The target was a cupredoxin-like domain-containing protein from Actinomycetes, and the sequence used may be just one domain of it. The site lay mostly across beta strands and neighbouring loops, including a loop rich in glycine and methionine. The binder was a nanobody.

Target sequence: MALELAGSPWAASRVAQTVGFSGAPADVAAATVVGGQQMAVITARTGSYSPENVQVRSGVPTTLVVQSVGAQGCVRSFVIRGEQKVLPVHGETRVELGVLQPGRLDYACGMGMYTGVITIV

Starting nanobody: QVQLQESGGGSVQAGGSLTLSCAASGYTSGIIVMGWFRQAPGKENEGVAAIWVEGSLKTYADSVKGRFTISRDNAKDTVYLRMNSLKPEDTAIYYCASRVYSPATRRSELYWGQGTQVTVSS

This is the structural model for those sequences.
């Protein structure tokens, strides 16, 4: 059950612009590299993708694994690199990212409500 | 530090049309996706439509597909929502929203406009 004030778009706008993000650093998870292949894992649940920041190495063939655990709503419309994938309610979705250049790769649900980033070093 | 300014709200008879606009200013280079949410009295906030800067992907709520069209003016960082065949249940405050990446925090944040009222009378 969502509280009306907690979910209010008008209140969130003012907070987001001034004190915005929670102020707490996001946990940065690292990918694993085995045999020249890199795997990054995120979890999709109703209302979130976690962790919100995953660090990967550039120059290594990379697969993003999205594990759905009771995923409902917007998170099932997974968008990365301008392409939308529909996630299952439960299960695993593999996204082949290939060899990445240093930088950042954003992903989010289709409406942009929930998000994360892949930091490429 | 993006600012979002909506316009185009108002009152219309059922079956009518309105176009909302949302201009983004300030730190616009970090914008990932812009779109519209709405909130009717006593209801939860609902995503309506969004347009992604990269790839130009457009997403819509099922309740508005075929009636609403989102578009973006690349030169002006402005997003439009063309709303046709309006119904009384479309009555709500419509908020422009944008997901914006911050290099300082290495996270994105969701920014909201002040909202514009759309009222559809039967």
């Amino acid at each position: 059950m969502a509280l009306e004030l907690a979910g209010s778009p008008w209140a969130a706008s003012r907070v987001a612009q001034t004190v915005g993000f929670s102020g707490a650093p996001a946990d940065v998870a690292a990918a694993t590299v085995v045999g020249g292949q890199q795997m990054a894992v995120i979890t999709a649940r109703t209302g979130s993708y976690s962790p919100e920041n995953v660090q990967v190495r550039s120059g290594v063939p990379t697969t993003l694994v999205v594990q759905s655990v009771g995923a409902q709503g917007c998170v099932r419309s997974f968008v990365i690199r301008g392409e939308q994938k529909v996630l299952p309610v439960h299960g695993e979705t593999r996204v082949e990212l290939g060899v990445l250049q240093p930088g950042r790769l954003d992903y989010a649900c289709g409406m942009g409500m929930y998000t994360g980033v892949i930091t490429i070093v | 530090q993006v600012q979002l300014q909506e316009s185009g709200g108002g009152s219309v008879q059922a079956g009518g049309s309105l176009t909302l606009s949302c201009a983004a200013s300030g730190y616009t280079s970090g914008i990932i996706v812009m779109g519209w949410f709405r909130q009717a009295p006593g209801k939860e906030n609902e995503g309506v439509a969004a347009i992604w800067v990269e790839g130009s992907l457009k997403t819509y709520a099922d309740s508005v597909k075929g009636r609403f069209t989102i578009s973006r003016d690349n030169a002006k960082d402005t997003v439009y929502l063309r709303m046709n065949s309006l119904k009384p249940e479309d009555t709500a405050i419509y908020y422009c929203a944008s997901r914006v990446y911050s290099p300082a925090t290495r996270r994105s944040e969701l920014y909201w406009g002040q909202g514009t009222q759309v009222t559809v009378s039967s």

All structures and binding effects described here were predicted by computer, not measured in a lab. Residues are numbered sequentially along each chain, rather than by an antibody scheme.

In the starting model, the nanobody gathered around the target loop from G110 to M113. Its framework residues F37 and W112, with A50 of CDR2, covered the loop's methionines, while W52 and T59 of CDR2 and R99 of CDR3 hydrogen-bonded to the loop's backbone. A script then tried swaps one at a time, each on the best design so far, called the incumbent.

Trial 1 swapped V to L at position 33, in CDR1, and predicted binding stayed about the same. Valine had only grazed the target's G112, whereas the longer leucine rested against it and the nanobody shifted. The closer contact brought no clear benefit, so valine stayed.

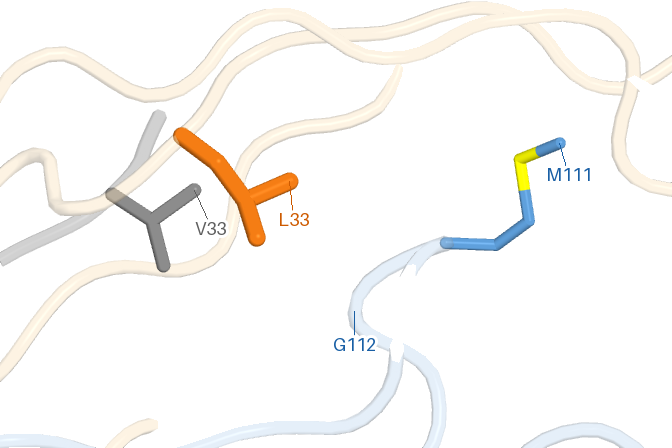
V to L at position 33 beside target M111 and G112, with the old side chain in gray, the new one in orange and target residues in blue. Here and below, any dashes link polar atoms that lie close in one sampled model; the text goes by what most predictions agree on, which may be fewer bonds.

Trial 2, Y to F at position 111 in CDR3, also made little difference to predicted binding. With or without its hydroxyl, the ring had no lasting contact with the target. Elsewhere, the binder's E54 settled against target R81, but the swap was not kept.

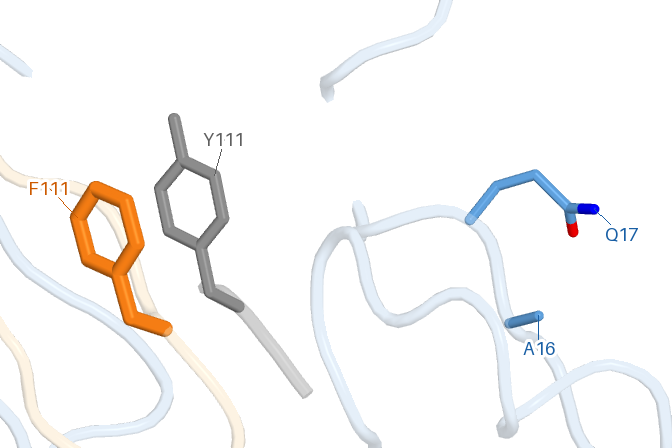
Y to F at position 111, with target A16 and Q17.

In trial 3, I to L at position 31 gave a design predicted to bind more tightly, and it became the incumbent. Neither version of this CDR1 residue touched the target consistently. The binder's E54 again met target R81, but that had happened in trial 2 without a gain, so the contacts did not explain the improvement.

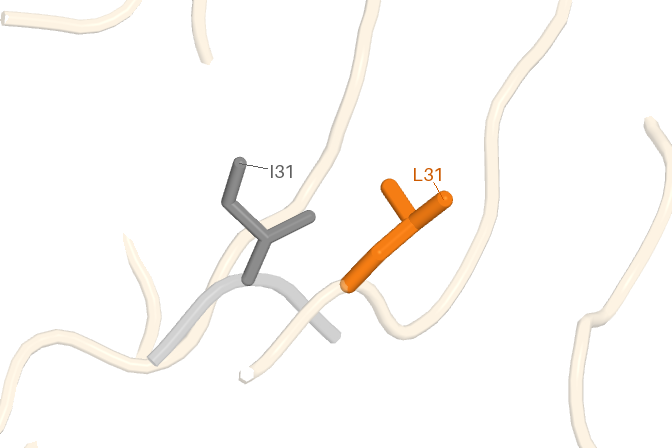
I to L at position 31, with no target residue near enough to draw.

Trial 4 changed E to S at position 54, in CDR2, and the variant was predicted to bind far more weakly. Glutamate had lain against target R81; with serine, the nanobody could not be placed reliably. A long, negative side chain plausibly suited that positive neighbour better than a short, neutral one.

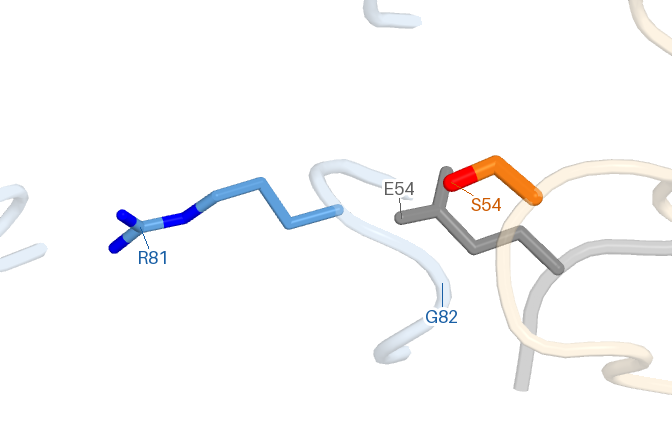
E to S at position 54, next to target R81 and G82.

Trial 5 tried E to D at position 54, leaving predicted binding roughly level and the incumbent in place. The shorter aspartate lost touch with target R81, and the nanobody moved. Its W52 lost contact with target A108 and the hydrogen bond to target G110, its L57 left target Q84, and its Y101 reached target V117. Keeping the negative charge may have helped here, despite the rearrangement.

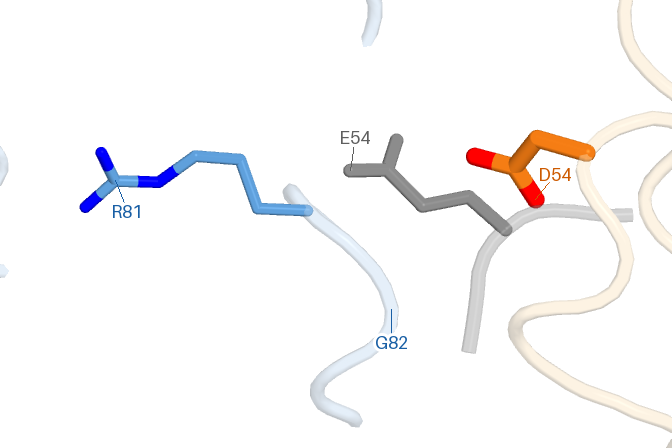
E to D at position 54, next to target R81 and G82.

With S to A at position 108 in trial 6, the nanobody was predicted to bind more tightly, and the swap was carried forward. This CDR3 serine had only brushed target T115, while alanine sat against it. Dropping the hydroxyl probably let a small nonpolar side chain fit more comfortably against the threonine, which has a methyl group of its own.

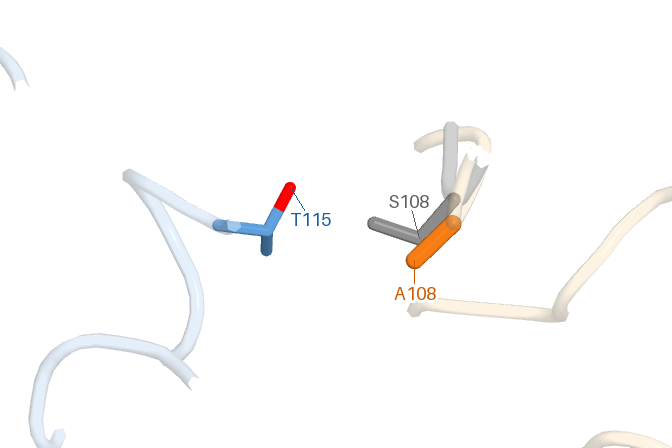
S to A at position 108, beside target T115.

Trial 7 swapped R to E at position 99, and predicted binding fell sharply. This CDR3 arginine had hydrogen-bonded to the backbone of target G112 and M113 while leaning on target T115. The glutamate variant had no dependable binding position. Arginine can donate hydrogen bonds to backbone carbonyls and a charged glutamate cannot, which likely contributed.

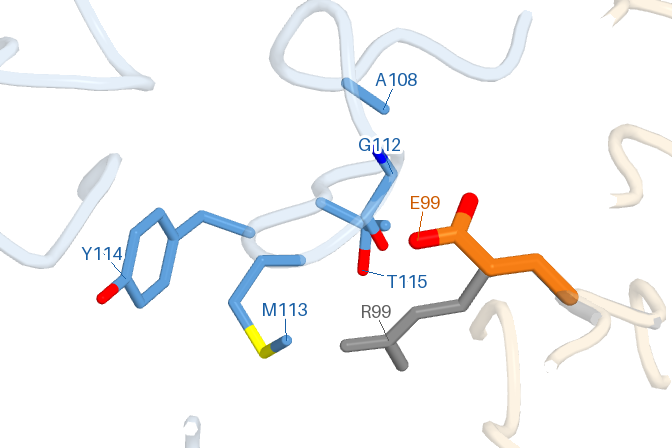
R to E at position 99, overlaid on the earlier design's pose, with target A108 and G112 to T115.

Trial 8 made the swap W to F at position 52, in CDR2. The result was predicted to bind more tightly and took over as incumbent. Phenylalanine kept tryptophan's contacts with target V79, A108 and G110 but gave up the hydrogen bond to the G110 backbone, while the binder's L57 gained a contact with target G82. The smaller ring may have let CDR2 settle more snugly, outweighing the lost bond.

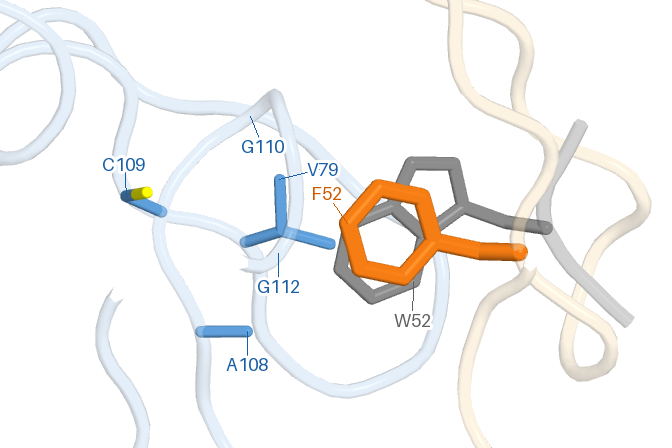
W to F at position 52, among target V79, A108, C109, G110 and G112.

Predicted binding hardly changed in trial 9, L to F at position 57 in CDR2. Both side chains lay against target V79, G82 and Q84. The nanobody shifted, bringing its T59 onto target M111 and taking its W112 off target M113. The patch seemed to accept either hydrophobic residue, and leucine remained.

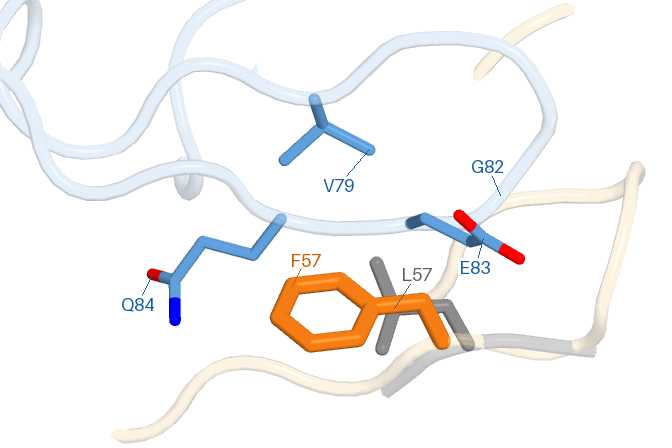
L to F at position 57, with target V79, G82, E83 and Q84.

Trial 10 repeated E to D at position 54, and this time the design was predicted to bind far more weakly. Glutamate had by then been touching both R81 and G82 of the target, and aspartate yielded no convincing complex. Since trial 5, the binder had acquired A108 and F52. Either or both may have made glutamate's extra reach more important: a swap tolerated in one design need not be tolerated in the next.

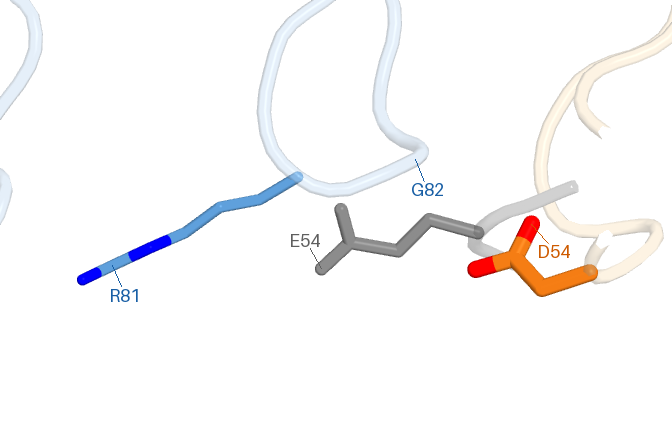
E to D at position 54, overlaid on the earlier design's pose, with target R81 and G82.

In trial 11, A to Y at position 50 led to much weaker predicted binding. Tyrosine touched target M111, as alanine had, but the binder's F37 lost target M111 and M113, and its W112 also lost M113. The bulky ring probably crowded the methionine loop away from these framework aromatics.

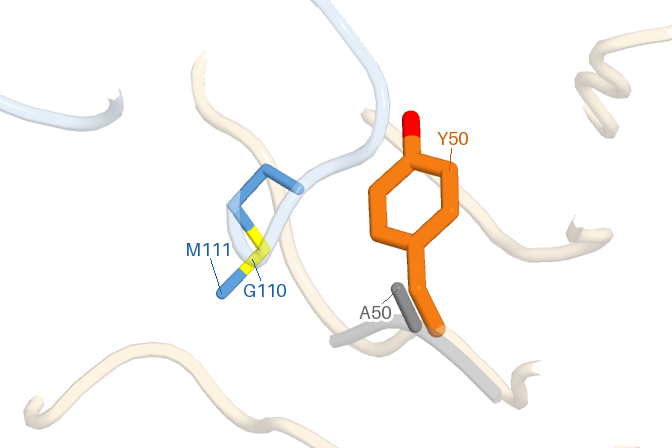
A to Y at position 50, beside target G110 and M111.

Trial 12 swapped A to E at position 108, and the nanobody was predicted to bind far more weakly. Where alanine had fitted against target T115, glutamate left the complex without a reliable arrangement. Its size and charge both seemed ill suited to this close contact, perhaps more so with the target's acidic D106 nearby.

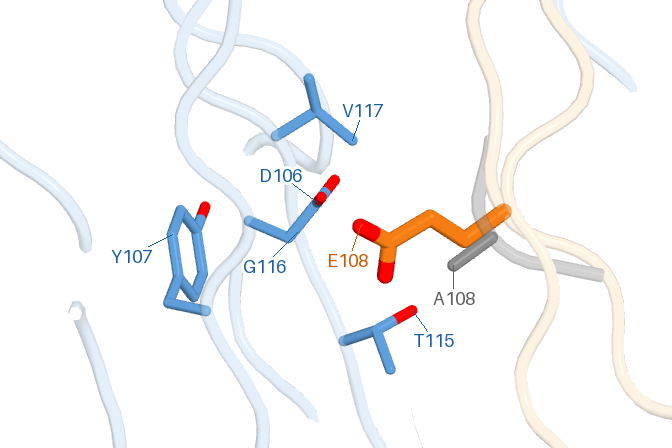
A to E at position 108, overlaid on the earlier design's pose, with target D106, Y107 and T115 to V117.

Trial 13, R to W at position 107 in CDR3, weakened predicted binding greatly. Arginine had formed a salt bridge with target E52 in the starting design, but in the incumbent it only skimmed target G20 and E52. Tryptophan pressed against E52, while the binder's Y101 came off target V117 and its A108 came off target T115. Accommodating the large ring apparently disturbed the rest of CDR3.

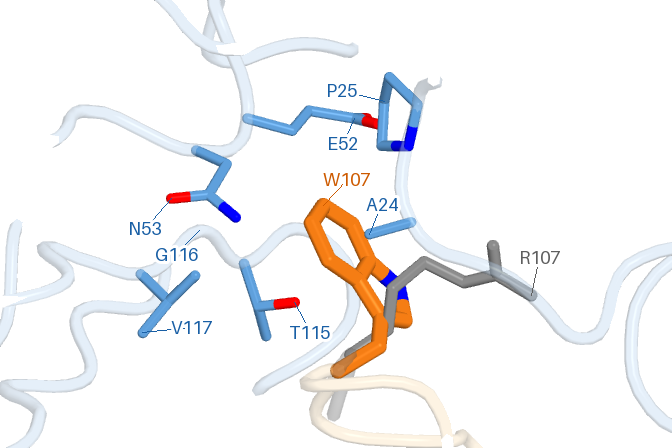
R to W at position 107, with target residues including E52, N53, T115 and V117.

Trial 14 changed R to I at position 99, giving a variant predicted to bind much more weakly. No trustworthy placement on the target emerged. Isoleucine avoided glutamate's negative charge, but its side chain could not replace arginine's hydrogen bonds to target G112 and M113. Charge reversal was therefore probably not the whole problem in trial 7.

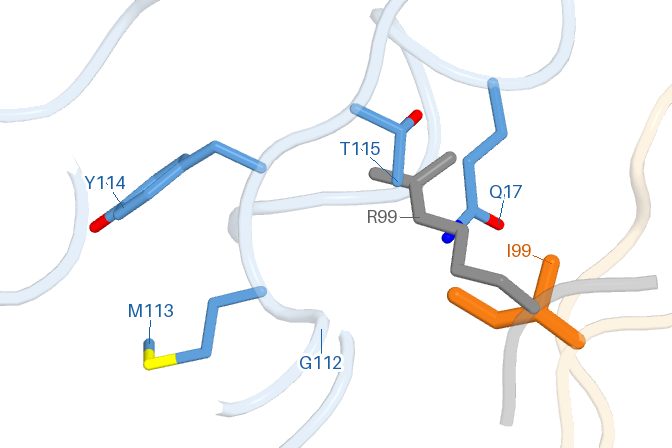
R to I at position 99, with target Q17 and G112 to T115.

R to G at position 99, in trial 15, likewise caused a large drop in predicted binding. Glycine removed the side chain that had reached the target's loop backbone and T115, and the nanobody's position became uncertain. Since glycine takes up so little room, the likely trouble was missing interactions or added flexibility rather than crowding.

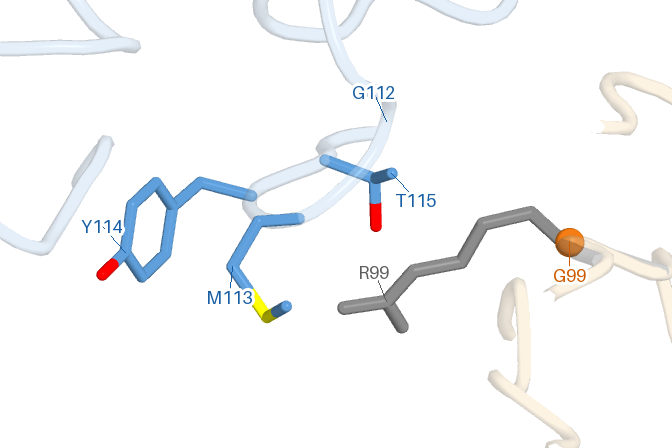
R to G at position 99, overlaid on the earlier design's pose, with target G112 to T115.

Trial 16 swapped R to L at position 99, and this design too was predicted to bind far more weakly. Leucine still touched target T115 but made no hydrogen bonds to the loop. The nanobody shifted, separating its F52 from target A108, its Y101 from target V117 and its own A108 from target T115. Taken together, the swaps at this position suggested that arginine's backbone hydrogen bonds anchored the interface in a way that packing alone could not.

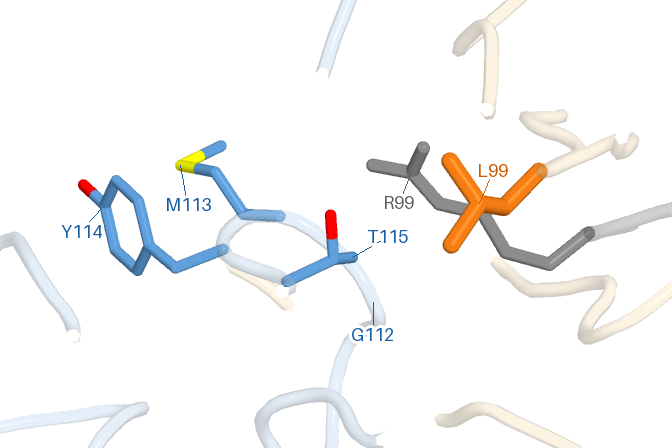
R to L at position 99, with target G112 to T115.

Trial 17 exchanged T for F at position 105, in CDR3, with essentially no change in predicted binding. Threonine had made glancing contact with target F21, while phenylalanine found no steady partner, and the binder's Y101 slipped off target V117. The added ring seemed to have nothing to grip, and the incumbent stood.

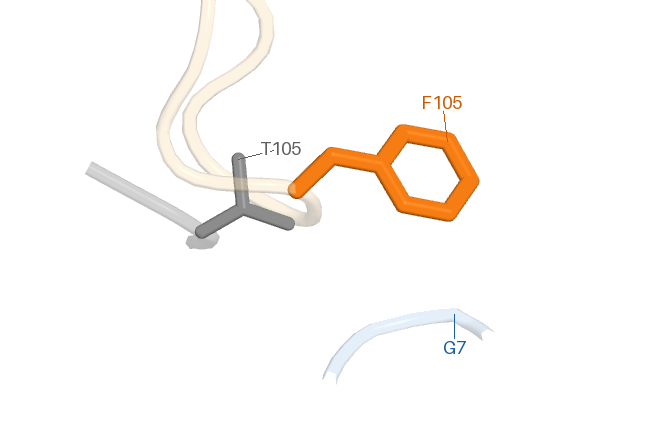
T to F at position 105, with target G7.

After L to G at position 57 in trial 18, the nanobody was predicted to bind much more weakly. Glycine kept none of leucine's contacts with target V79, G82 and Q84. The binder shifted, its T59 gaining target M111 and its W112 losing target M113. The same exchange had been harmless in trial 9, which pointed to the missing hydrophobic side chain as the likelier cause.

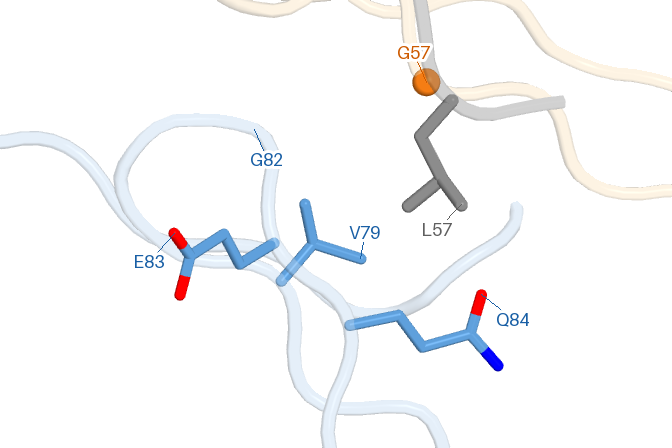
L to G at position 57, with target V79, G82, E83 and Q84.

The best design overall was the one from trial 8, carrying I to L at position 31, S to A at position 108 and W to F at position 52. It was predicted to bind far more tightly than the starting nanobody, and its interface was modelled with confidence.

Final nanobody: QVQLQESGGGSVQAGGSLTLSCAASGYTSGLIVMGWFRQAPGKENEGVAAIFVEGSLKTYADSVKGRFTISRDNAKDTVYLRMNSLKPEDTAIYYCASRVYSPATRRAELYWGQGTQVTVSS

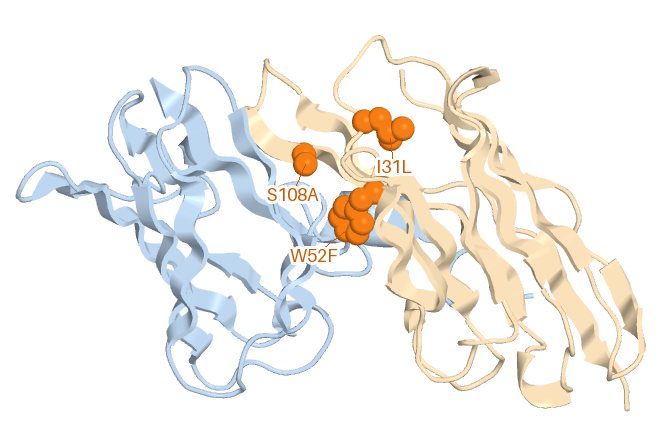
The final complex, with the target in pale blue, the binder in pale orange and the side chains that differ from the start as orange spheres.

Against this target, the predictions favored a binder that held the G110 to M113 loop by both backbone and side chains. The binder's R99 and T59 supplied the backbone hydrogen bonds, and every replacement tried for R99 was predicted to bind far more weakly. Its aromatic F37 and W112 covered the methionines, with a small alanine at position 50 apparently leaving them room.

In CDR2, the predictions favored phenylalanine over tryptophan at position 52 and a sizeable hydrophobic residue, leucine or phenylalanine, at 57, both against target V79. Glutamate at 54 was the dependable partner for target R81. In CDR3, alanine at 108 suited target T115, and Y101 lay against target R104 and V117. In CDR1, I32 met target D106, and leucine at 31 was preferred for reasons the contacts did not reveal. The changes to avoid, by these predictions, were replacing the binder's R99, adding a bulky ring at 50 or 107, putting glutamate at 108, shortening the side chain at 54 and removing the one at 57.